Editing a minibinder against an autophagy-related protein

The binder covers a broad surface of its target, a eukaryotic autophagy-related protein: an exposed strand edge flanked by hydrophobic patches and basic side chains, a neighbouring helix, and the loops and C-terminal tail beyond it.

Target sequence: MAKSSFKLEHPLERRQAEADRIREKYPDRIPIIVEKAERSDIPDIDKKKYLVPADLTVGQFVYVVRKRIKLSAEKAIFVFVKNTLPPTAALMSAIYEENKDKDGFLYMTCSGENTFGSPLL

Starting binder, 94 residues: EDEDEDENEYEEDEEGWIVVKPLPLTRAFRRIIAIDAIARRNGFAFDPGNDDGDSARLRLSVVGNADPNSPEAQAALREIRRLHREARREFRKQ

Every structure and binding effect here is computed, not measured. Each round edits the parent sequence, the best binder so far. Target residues are labelled as such, and all others belong to the binder.

1. R40W+G49V. Helical R40 hydrogen-bonds to the target L85 backbone and rests on target P87; loop residue G49 grazes target Y63. Predicted binding is weaker. W40 lies against target L85 without the hydrogen bond, and V49 meets target R66. Either the missing bond or a stiffer loop could be responsible.

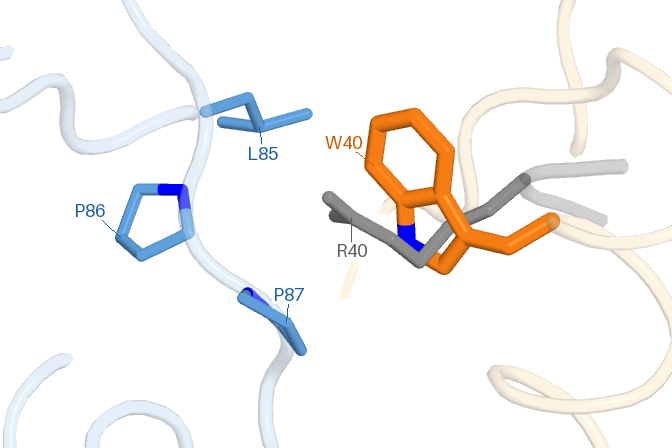
R40W beside target L85, P86 and P87, with the old side chain gray, the new one orange and target residues blue. In every panel, a dashed line is a polar contact in that particular model; a bond that most other predictions lack is treated as absent in the text.

2. E9L+R40Y. E9, in the first helix, hydrogen-bonds to target Y63 and forms a salt bridge with target K67; R40 bonds to the target L85 backbone. The pair underperforms in silico. L9 still touches target Y63 and K67, and Y40 touches target P87, but packing apparently cannot replace the polar bonds.

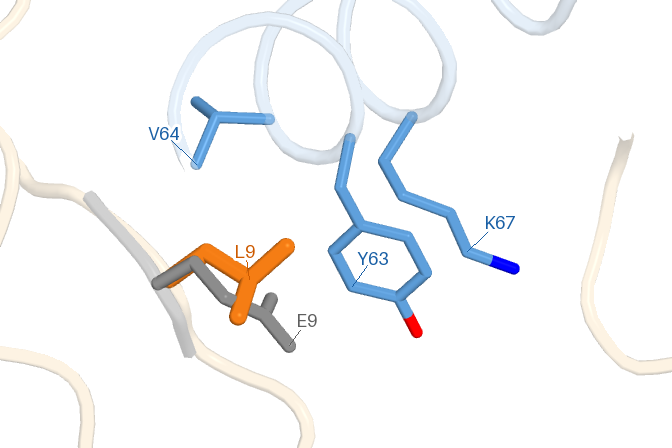
E9L with target Y63, V64 and K67.

3. R40L+L60M. R40 contacts target L85 and P87, while strand residue L60 pairs its backbone with target F116. Predicted binding weakens. L40 keeps only the target P87 contact, and M60 pairs with target L120 instead. The lost arginine bond or the shifted target tail may explain the decline.

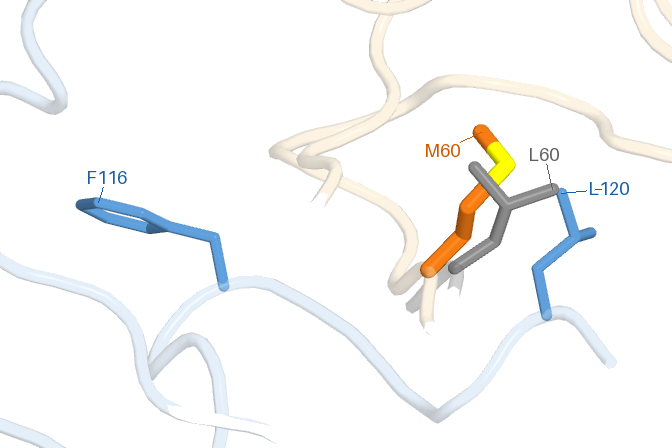
L60M with target F116 and L120.

4. D52E+R59H. Loop residue D52 has no steady contact. Strand residue R59 bonds to the target A73 backbone and sits against the similarly charged target R66. This design outperforms the start in silico and becomes the parent sequence. H59 hydrogen-bonds to the backbones of target A73 and K75 and packs along that loop, while E52 stays free. A closer fit with less repulsion is the likely benefit, though neither edit is tested alone.

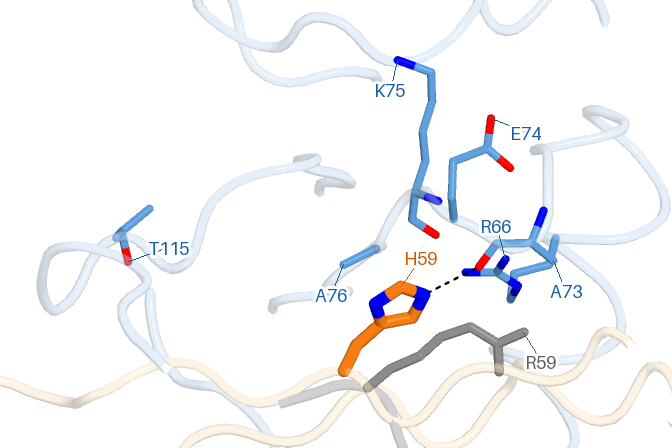
R59H with target R66, A73, E74, K75 and A76.

5. I33H+R40G. Both sit in the second helix, I33 against target A89 and R40 against target L85 and P87. The variant underperforms in silico. H33 adds hydrogen bonds to target T57 and the target T88 backbone, but G40 makes no lasting contact. Losing the arginine plausibly outweighs the additions.

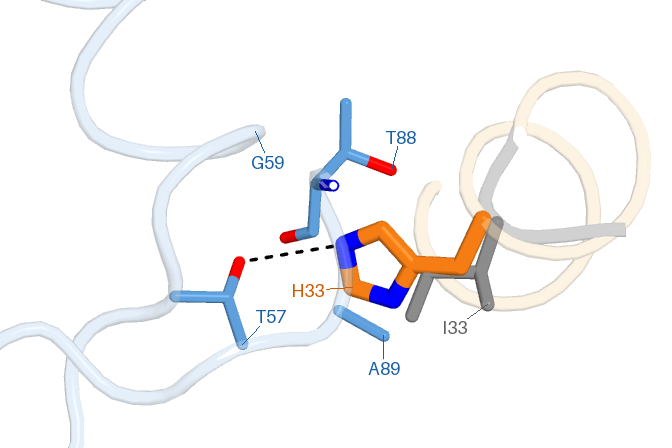
I33H with target T57, T88 and A89.

6. I18D+A45S. I18 pairs with the target strand at K49 and L51, its side chain touching target K47, Y50 and R68. Strand residue A45 meets target F78 and N114. Predicted binding is much weaker. D18 keeps the pairing and forms a salt bridge with target R68 but leaves target K47; S45 only skims target F78 and L85. One or both sites probably prefer nonpolar packing.

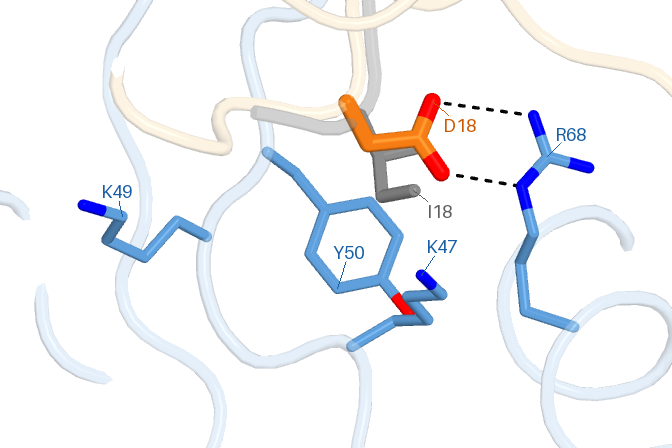
I18D with target K47, K49, Y50 and R68.

7. W17V+G64I. Strand residue W17 nestles among target E18, I22, P31, K49, Y50, L51 and F105; loop residue G64 shares a backbone hydrogen bond with target F116. The result underperforms heavily in silico. V17 reaches only target K49 and L51, and I64 disengages. An underfilled hydrophobic pocket is the likeliest cause, although the lost backbone bond may contribute.

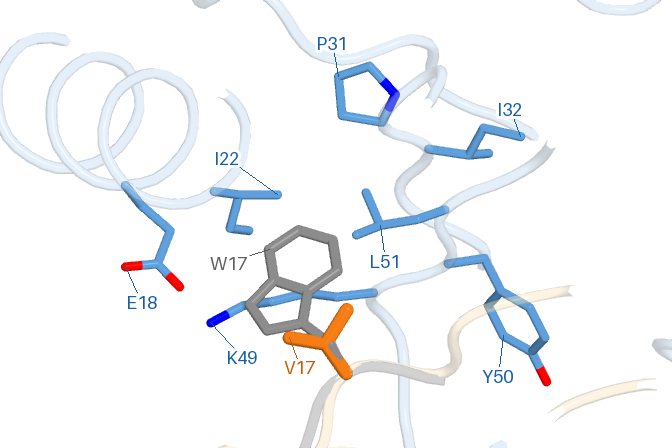
W17V with target E18, I22, P31, K49 and L51.

8. I18F+R40M. I18 lies against target K47, Y50 and R68, and R40 bonds to the target L85 backbone. Predicted binding is weaker than for the parent sequence. F18 keeps the same partners, whereas M40 rests on target P87 with no hydrogen bond. That points toward position 40, without excluding a cost from the larger ring.

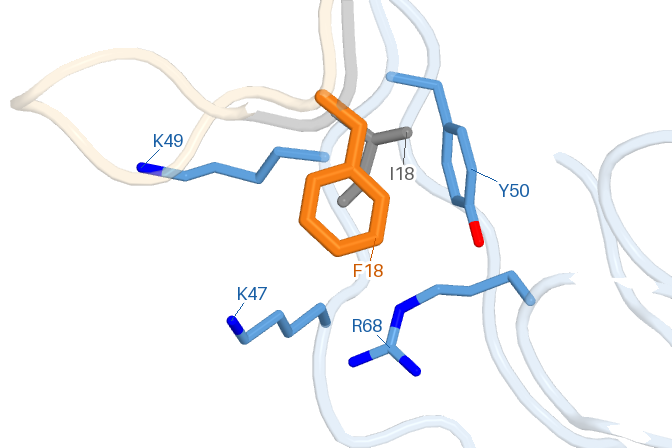
I18F with target K47, K49, Y50 and R68.

9. I32L+S61A. Helical I32 brushes target T88, and strand residue S61 lightly touches target F78, N114 and P119. Predicted binding is stronger, and both edits carry forward. L32 remains peripheral, A61 grazes target F78 and F116, and binder V20 picks up target L56. These small contact changes do not clearly explain the gain.

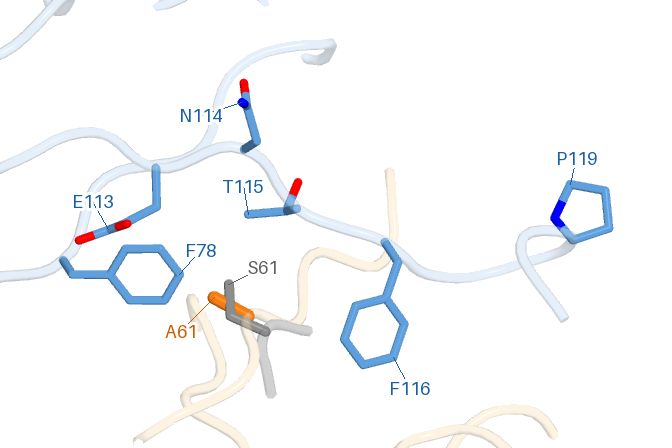
S61A with target F78, N114, F116 and P119.

10. V20I+H59V. Strand residue V20 sits among target L51, V52, P53, L56 and V64; H59 bonds to the backbones of target A73 and K75. In silico, the pair underperforms by a wide margin. I20 keeps its backbone bonds and trades packing against target L51 for target F61, while V59 has no stable partner. Valine also avoids charge repulsion, so the histidine's own contacts probably matter, though crowding at position 20 remains possible.

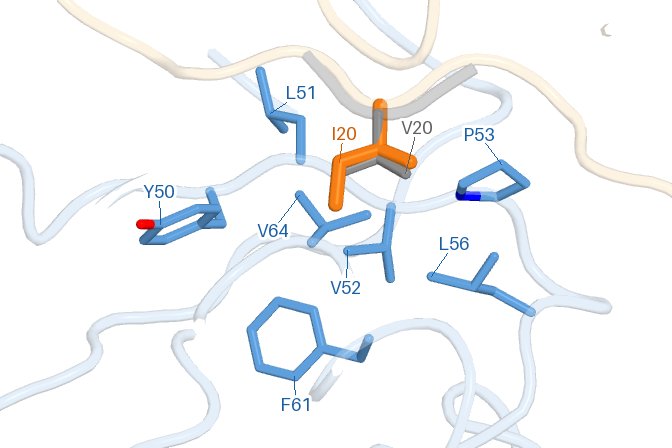
V20I with target L51, V52, P53, L56, F61 and V64.

11. L23M+D51L. Both lie in loops. L23 touches target L56 and Q60, bonding to the latter through its backbone, and D51 touches target Y63. The design outperforms the parent sequence in silico and replaces it. M23 loses that bond but extends its packing to target Y63, while L51 comes away. Binder N50 gains a hydrogen bond to target R66, and binder E52 and F91 engage target Y63. Fuller coverage of this target helix may be the advantage.

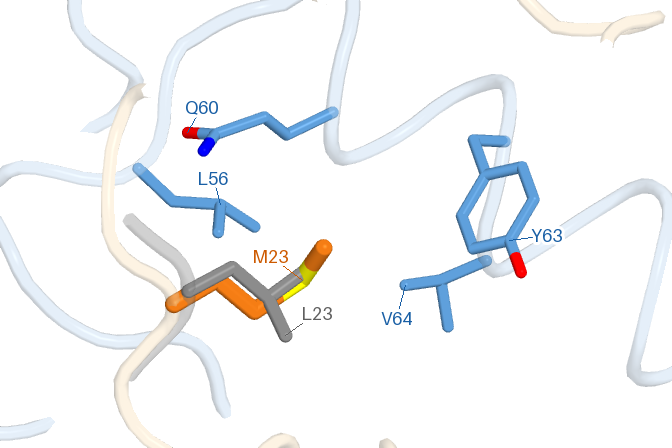
L23M with target L56, Q60, Y63 and V64.

12. D6W+R40W. D6, in the first helix, has no regular partner; R40 now bonds to the backbones of target L85 and P86. Predicted binding comes out weaker. W6 engages target K67, but W40 hardly reaches target L85, and binder D36 loses its bond to target T88. The new contact seems not to offset a looser hold on that loop.

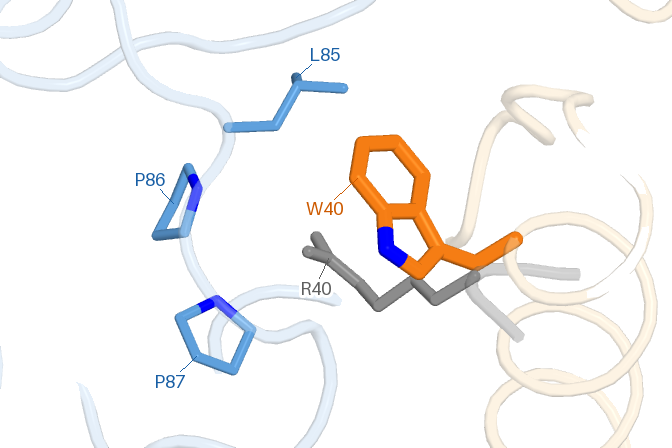
R40W with target L85, P86 and P87.

13. D6N+E15D. D6 is unengaged, and loop residue E15 forms salt bridges with target R21 and K25. Predicted binding is essentially unchanged, so the parent sequence stays. N6 brushes target K67, while D15 keeps both bridges and adds a backbone bond to target K49. Charge appears to matter more than length at position 15.

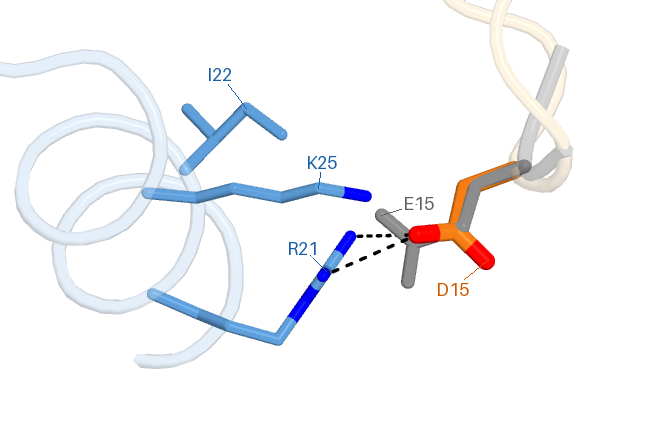
E15D with target R21, I22 and K25.

14. D47V+G49Y. Strand residue D47 forms a salt bridge with target R66 and bonds to the target I77 backbone; G49 skims target V62, Y63 and R66. The variant greatly underperforms in silico. V47 meets target A76 and F78, and Y49 meets target G59 and V62. This packing probably cannot replace the aspartate's polar bonds, and the loop may also need glycine's flexibility.

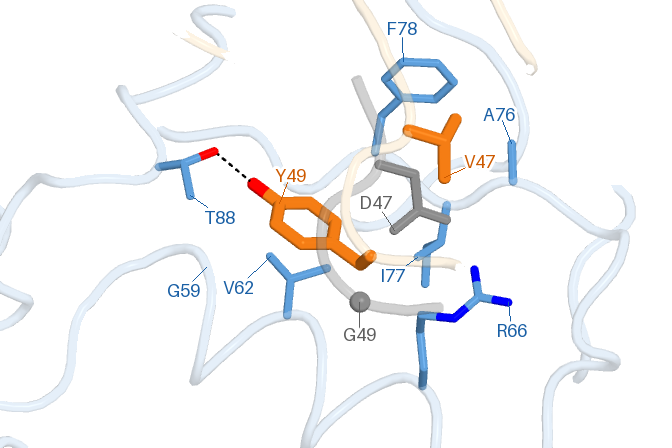
D47V+G49Y with target G59, V62, R66, A76, I77 and F78.

15. D13Y+M23T. Strand residue D13 pairs with the charge of target K25 and hydrogen-bonds to target Y26; M23 covers target L56, Q60 and Y63. Weaker binding is predicted. Y13 moves to target K47 and R68, and T23 offers only a backbone bond to target Q60. The lost salt bridge and reduced packing are both plausible costs.

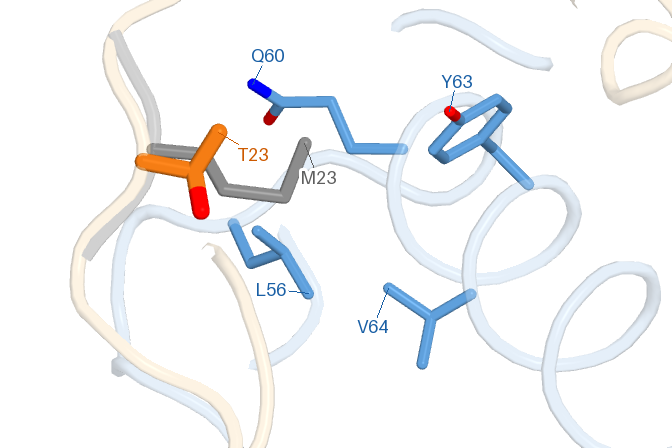
M23T with target L56, Q60, Y63 and V64.

16. I33L+L60F. I33 rests on target T88 and A89, and L60 now pairs with the backbone of target L121 and packs against that residue. Predicted binding is far weaker. L33 keeps its partners, but F60 loses the tail and only grazes target F78. The broken pairing is a likely cause, alongside contacts lost by binder E9 and R40.

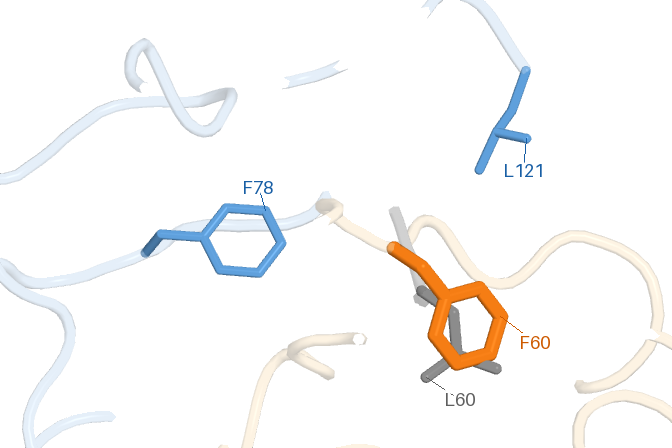
L60F with target F78 and L121.

The best design comes from round 11. It carries L23M+I32L+D51L+D52E+R59H+S61A and far outperforms the start in silico, with a confidently predicted interface.

Final binder: EDEDEDENEYEEDEEGWIVVKPMPLTRAFRRLIAIDAIARRNGFAFDPGNLEGDSARLHLAVVGNADPNSPEAQAALREIRRLHREARREFRKQ

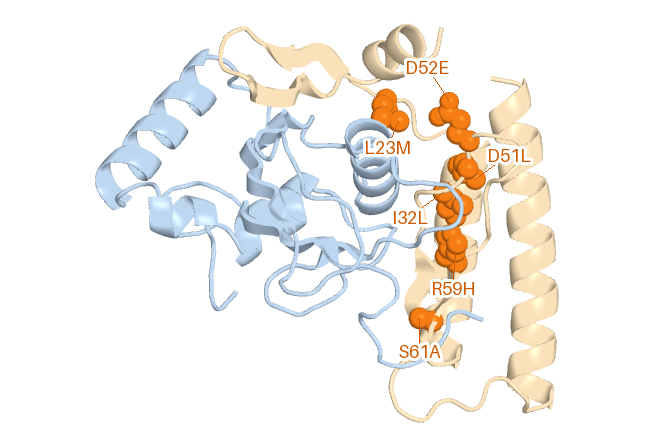
The final complex, with the target pale blue, the binder pale orange and side chains that differ from the start as orange spheres.

The predictions favor a binder strand paired with target K49 and L51, carrying a large aromatic at W17 and branched hydrophobic side chains at I18 and V20. They favor acids facing the target's basic residues: E9 at target K67, D13 at target K25, either acid at position 15 near target R21 and K25, and D47 at target R66.

Along the target helix, a long, flexible M23 appears to suit target Q60 and Y63. The target's loops seem to call for side chains that hydrogen-bond to exposed backbone, with R40 at target L85 and P86 and H59 at target A73 and K75. Every design lacking R40 underperforms in silico. Small residues at A45, G49 and A61, with L60 paired to the tail, complete the favored pattern, although the tail's placement varies between models.

The predictions disfavor shrinking W17, trading polar bonds for hydrophobic bulk, and probably placing positive charge beside target R66. Because the edits come in pairs, each single-position preference remains an inference.